Nanobody mutants against the chemotaxis protein CheW

The nanobody covered a surface of the Bacillales chemotaxis protein CheW made mostly of β-strands, with adjoining loops and a little helix, where aliphatic side chains lay among charged ones. All structures and outcomes here were computed, so each verdict describes a predicted interface that no experiment has tested.

Target sequence: MGSKDEQYVVFAINQNLYAISIHDVSEIIRMQTVKWVPNSREEFLGVIHLREHIIPIISLHRIFSEDEKTIDSKTRMIVLQTNGQEFGFVVDEVDHVMFLSEKHISPAPHLSQSEWITGVYHHNEKTIALLNLQTLLQQVDVQKALA

Starting nanobody: QVQLVESGGGLVQPGGSLRLSCAASGFEFILTAMNWVRQPPGKGLEWVSGISGIRGYTTYADSVEGRFTIIRDNDKKMVYLQMTSLKTEDTAVYYCAKDKYKSSSPYYNLEDLESEGQGTQVTVSS

Residues are numbered sequentially along each chain, not by an antibody scheme. In the starting model, binder Ile30, Leu31 and Ile54 covered a hydrophobic patch formed by target Ile22, Val25, Ile28 and Val97. The binder's long third loop paired with the backbone of target Ile28 and reached target Arg30 and Arg76. Each mutant was made from the incumbent, the best nanobody up to that point.

1. Arginine in place of Ser105 was predicted to be tolerated, with no real gain, and the starting design remained the incumbent. Serine had hydrogen-bonded to target Glu27, whereas arginine lay against target Ile29 and Leu50. The new packing may have offset the lost bond.

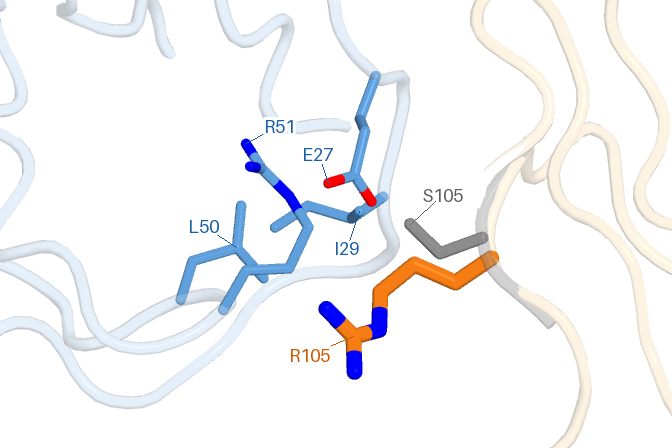
Arginine (orange) in place of Ser105 (gray), with target Glu27, Ile29, Leu50 and Arg51 in blue. Throughout, dashed lines are the polar contacts of just the one model drawn; the description keeps to bonds found in a majority of the models.

2. With valine in place of Leu31 and threonine in place of Tyr57, the modelled interaction got weaker. Valine kept the contact with target Val97 and added Ile28, but threonine found no steady partner where tyrosine had rested on target Glu27 and Arg51. Losing the ring seemed the likelier cost, though neither swap was tested alone.

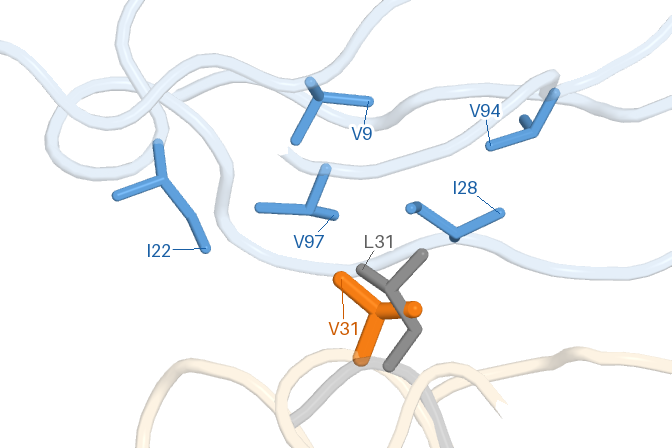
Valine in place of Leu31, near target Ile22, Ile28 and Val97.

3. Aspartate in place of Leu31, together with lysine in place of Asp112, was strongly disfavored by the calculation. The nanobody could no longer be placed reliably. Leucine had touched target Val97, and Asp112 had formed a salt bridge with target Arg30. Either burying a charge in the hydrophobic patch or setting two positive charges face to face could have been responsible.

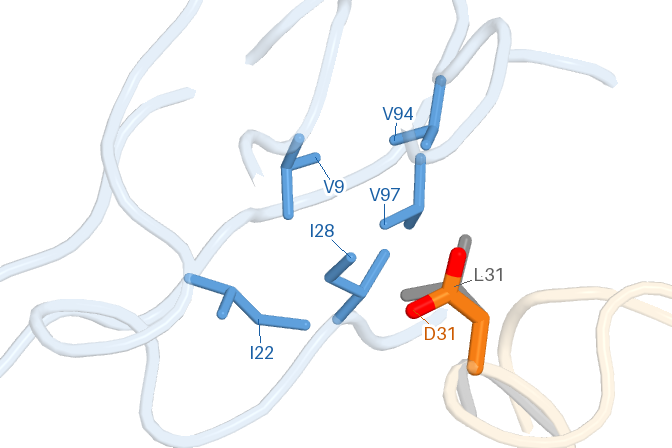
Aspartate in place of Leu31, overlaid on the incumbent's pose beside target Ile28 and Val97.

4. Lysine in place of Arg55 came out about level by the score and was not kept. Arginine had hydrogen-bonded to target Gln81 and to the backbone of target His23 and Val25. Lysine retained only the packing against target Ser26, which suggested that those bonds contributed little.

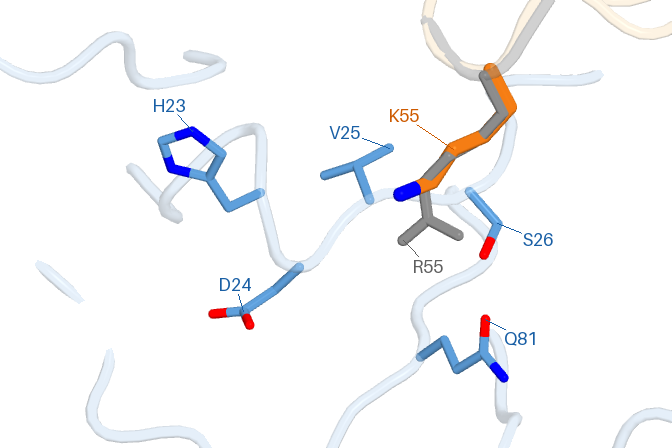
Lysine in place of Arg55, with target His23, Val25, Ser26 and Gln81.

5. The predicted effect of tryptophan in place of Tyr101 was neutral, so the incumbent stood. Both rings leaned on target Arg30, and the larger one apparently offered that arginine nothing more.

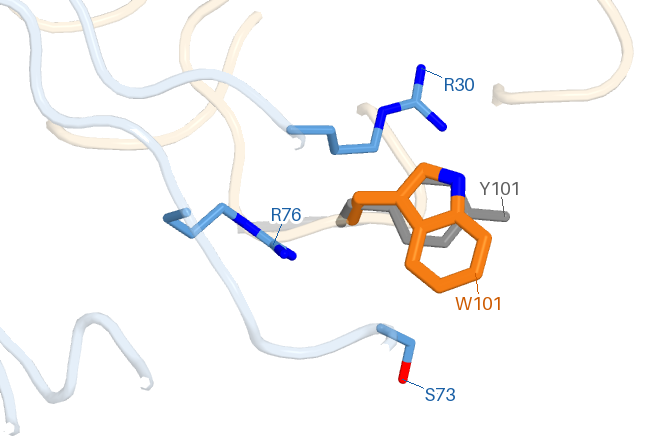
Tryptophan in place of Tyr101, beside target Arg30, Ser73 and Arg76.

6. Glycine in place of Asp112 was predicted to be damaging. The salt bridge with target Arg30 disappeared, leaving only a glancing contact. As a lone swap, it gave good reason to think that an acid opposite this arginine mattered, although glycine might also have loosened the loop.

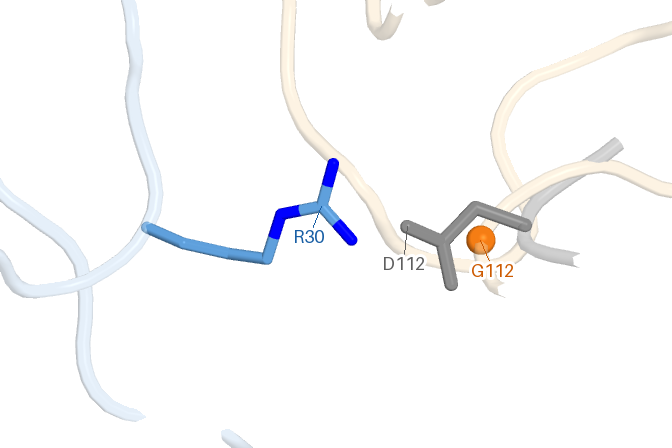
Glycine in place of Asp112, opposite target Arg30.

7. A mutant with tryptophan in place of both Tyr57 and Ser104 was far inferior by the score. Trp57 kept the packing on target Glu27 and Arg51 and added a hydrogen bond to that glutamate. Trp104 preserved the backbone pairing with target Ile28 but lost serine's additional bond to it, while neighboring binder Ser103 and Ser105 also lost their hydrogen bonds. Crowding at position 104 was plausible, though the pair left the cause unresolved.

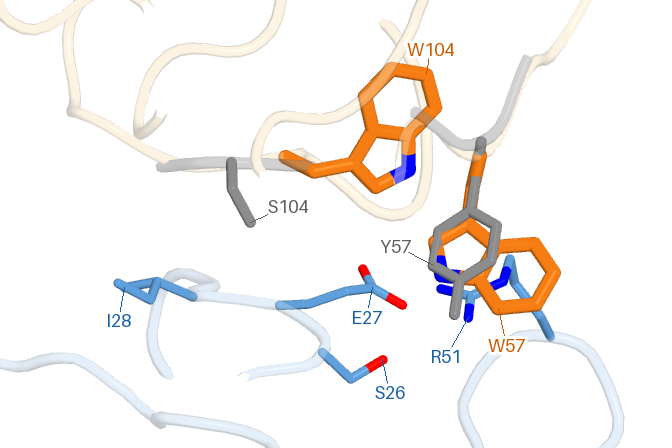
Tryptophans in place of Tyr57 and Ser104, with target Ser26, Glu27, Ile28 and Arg51.

8. Leucine in place of Gly53 and asparagine in place of Lys102 made the modelled interaction much weaker. No dependable arrangement of the complex emerged. Glycine had only grazed target Ser26, while lysine had reached the backbone of target Val94 and Asp95. Leucine may have lacked room, or asparagine may have been too short.

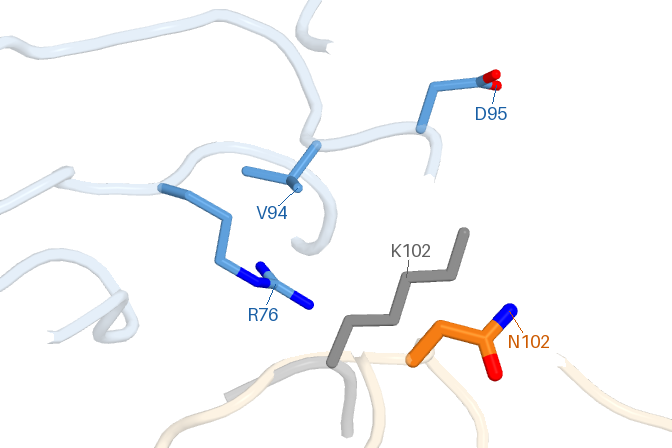
Asparagine in place of Lys102, near target Arg76, Val94 and Asp95.

9. The calculation was indifferent to lysine in place of Ser105, and the starting design was retained. Like arginine, lysine traded the hydrogen bond to target Glu27 for contact with target Ile29 and Leu50, presumably through its long aliphatic stem.

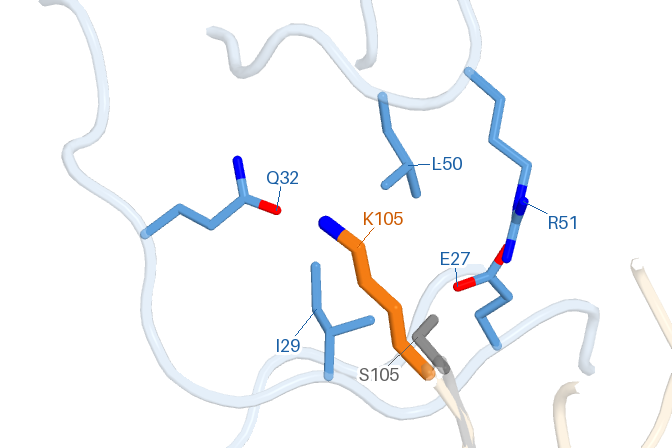
Lysine in place of Ser105, alongside target Glu27, Ile29 and Leu50.

10. Aspartate in place of both Ile54 and Ser105 had a large negative predicted effect. The model found no trustworthy placement for this mutant. Isoleucine had nestled among target Ile22, Val25 and Ile28, a poor setting for a carboxylate, and Asp105 might have repelled serine's former partner, target Glu27. The two explanations could not be separated.

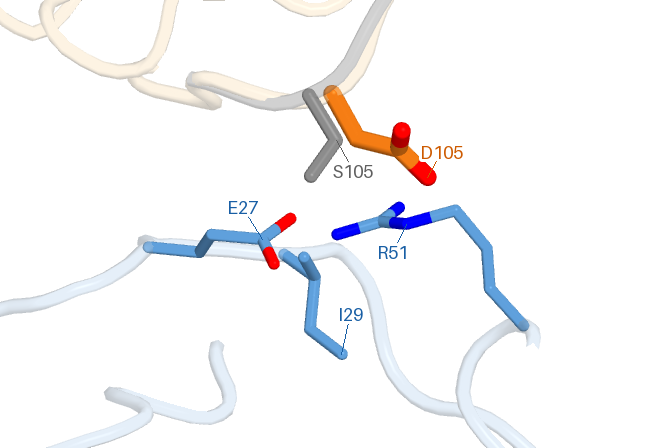
Aspartate in place of Ser105, with target Glu27, Ile29 and Arg51.

11. Isoleucine in place of Leu31 was favored by the calculation, and this mutant became the incumbent. Leucine had contacted only target Val97, while isoleucine also reached target Ile28. Valine had made the same extra contact in mutant 2, so β-branching appeared to suit the patch, with any benefit there perhaps masked by the accompanying swap.

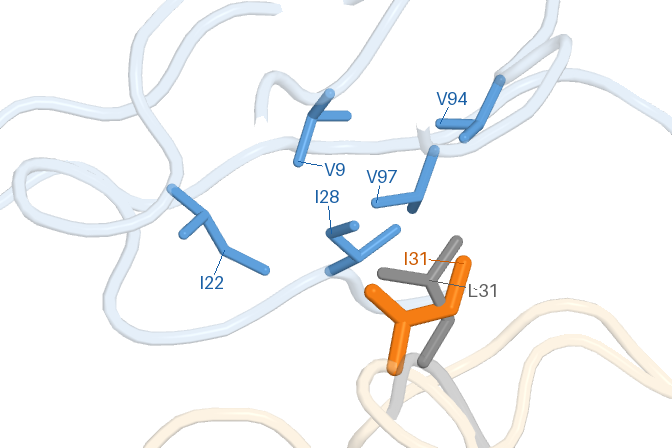
Isoleucine in place of Leu31, among target Ile22, Ile28 and Val97.

12. With tyrosine in place of Lys102 and threonine in place of Ser104, the modelled interaction got stronger, and both were carried forward. Tyrosine kept the main-chain bond to target Arg76 and lay against target Val94 and Asp95, replacing lysine's hydrogen bond to the latter's backbone. Threonine preserved serine's bonds to target Ile28 and, with its extra methyl group, also packed against target Glu27 and Ile28. Elsewhere, binder Asp99 gained a salt bridge with target Arg76, and binder Tyr101 moved from target Arg30 to Ser73 and Lys74. Neither swap could be credited alone.

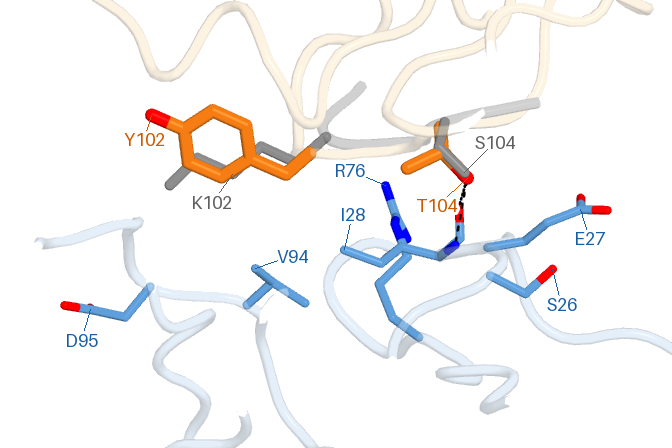
Tyrosine in place of Lys102 and threonine in place of Ser104, with target Glu27, Ile28, Arg76, Val94 and Asp95.

13. Leucine in place of Thr104 was predicted to be severely damaging. It still paired with and touched target Ile28, but had no hydroxyl for the additional hydrogen bond. Binder Tyr102 also lost its bond to target Arg76, and binder Glu28 let go of target Val97. Taken with the earlier tryptophan, this pointed to a need for a small, hydroxyl-bearing side chain.

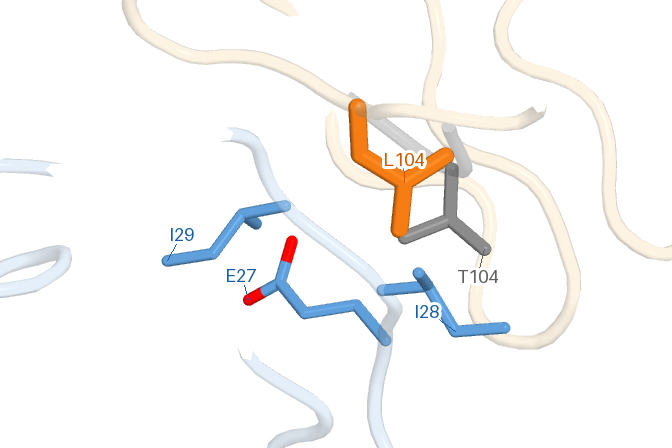
Leucine in place of Thr104, beside target Glu27, Ile28 and Ile29.

14. Tyrosine in place of Ile54, combined with tryptophan in place of Tyr101, was heavily disfavored by the calculation. The resulting complex was too uncertain for its contacts to be read. Isoleucine had sat against target Ile22 and Val25, where a ring may not have fitted. Tryptophan had been tolerated in mutant 5, but Tyr101 had since shifted to target Ser73 and Lys74, so either swap could have been at fault.

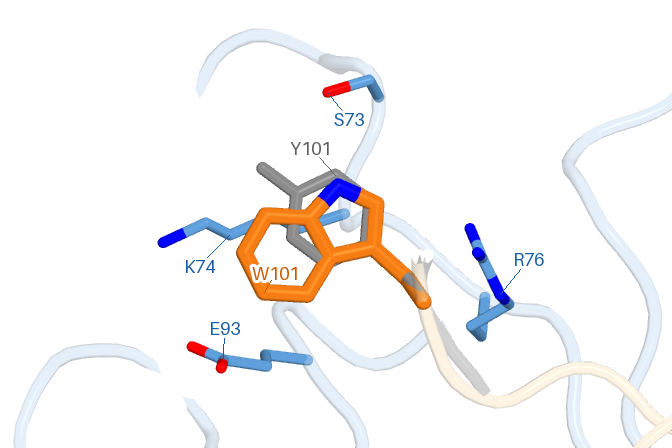
Tryptophan in place of Tyr101, near target Ser73, Lys74 and Arg76.

15. Tryptophan in place of Glu28 and glutamine in place of Tyr101 gave a mutant far inferior by the score. Tryptophan stayed against target His96 and Val97 but lacked glutamate's bond to the Val97 backbone. Glutamine merely brushed tyrosine's partners, target Ser73, Lys74 and Arg76, and binder Asp99 lost its salt bridge to that arginine. Losses at both sites may have contributed.

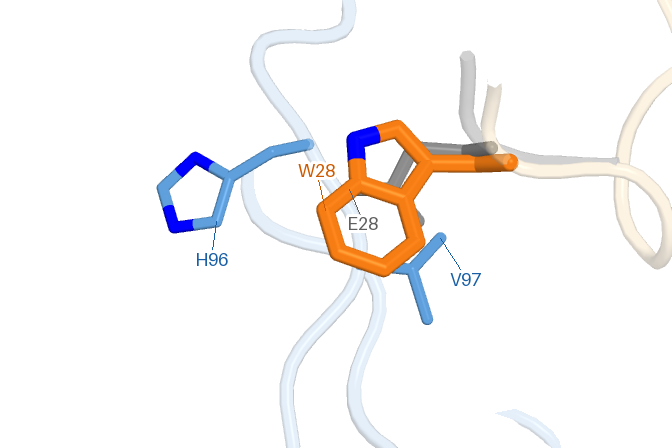
Tryptophan in place of Glu28, next to target His96 and Val97.

16. Glutamate in place of Ser105 was predicted to be advantageous and was kept. By then serine scarcely met target Glu27, Ile28 and Ile29. Glutamate lay along target Ile29 and hydrogen-bonded to the backbone of target Arg30. It probably combined reach with a hydrogen-bond acceptor, whereas aspartate was shorter and arginine and lysine ended in donors, although those were tried in an earlier incumbent.

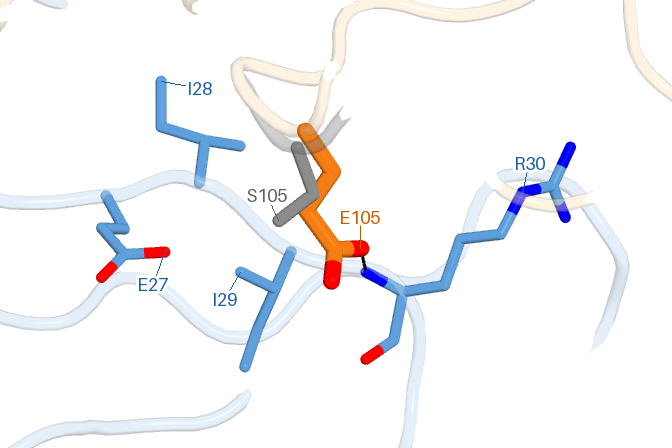
Glutamate in place of Ser105, with target Glu27, Ile28, Ile29 and Arg30.

Mutant 16 was the best design overall, far superior to the start by the score and with a confidently predicted interface. It carried isoleucine in place of Leu31, tyrosine in place of Lys102, threonine in place of Ser104 and glutamate in place of Ser105.

Final nanobody: QVQLVESGGGLVQPGGSLRLSCAASGFEFIITAMNWVRQPPGKGLEWVSGISGIRGYTTYADSVEGRFTIIRDNDKKMVYLQMTSLKTEDTAVYYCAKDKYYSTEPYYNLEDLESEGQGTQVTVSS

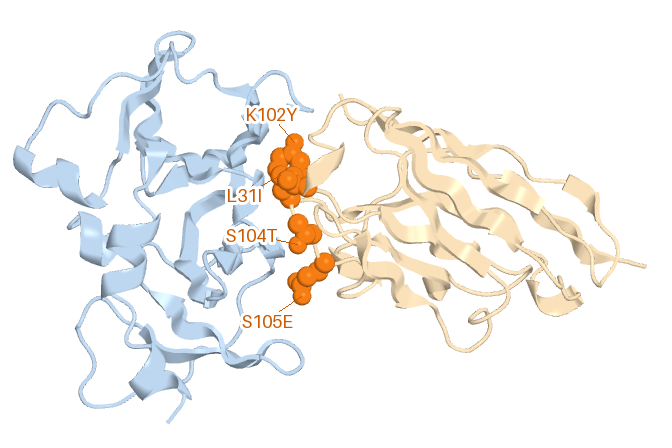
The whole final complex, with CheW pale blue, the nanobody pale orange and the side chains that differ from the start as orange spheres.

On this face of CheW, the predictions favored aliphatic side chains at binder positions 30, 31 and 54 over the hydrophobic patch, with isoleucine preferred at 31. Along the target backbone from Ile28 to Arg30, they favored a small hydroxyl-bearing residue at binder position 104 and glutamate at 105. An acid at binder position 112 suited target Arg30, and the best design also engaged target Arg76 through Asp99 and the backbones of tyrosines 101 and 102, whose rings packed nearby. Binder position 55 accepted either arginine or lysine.

The clearest things to avoid were removing the acid at binder position 112 and putting a bulky hydrophobic residue at 104. Paired swaps argued less firmly against acids in the hydrophobic patch, extra bulk at binder positions 53 and 54, and giving up the rings at 57 and 101.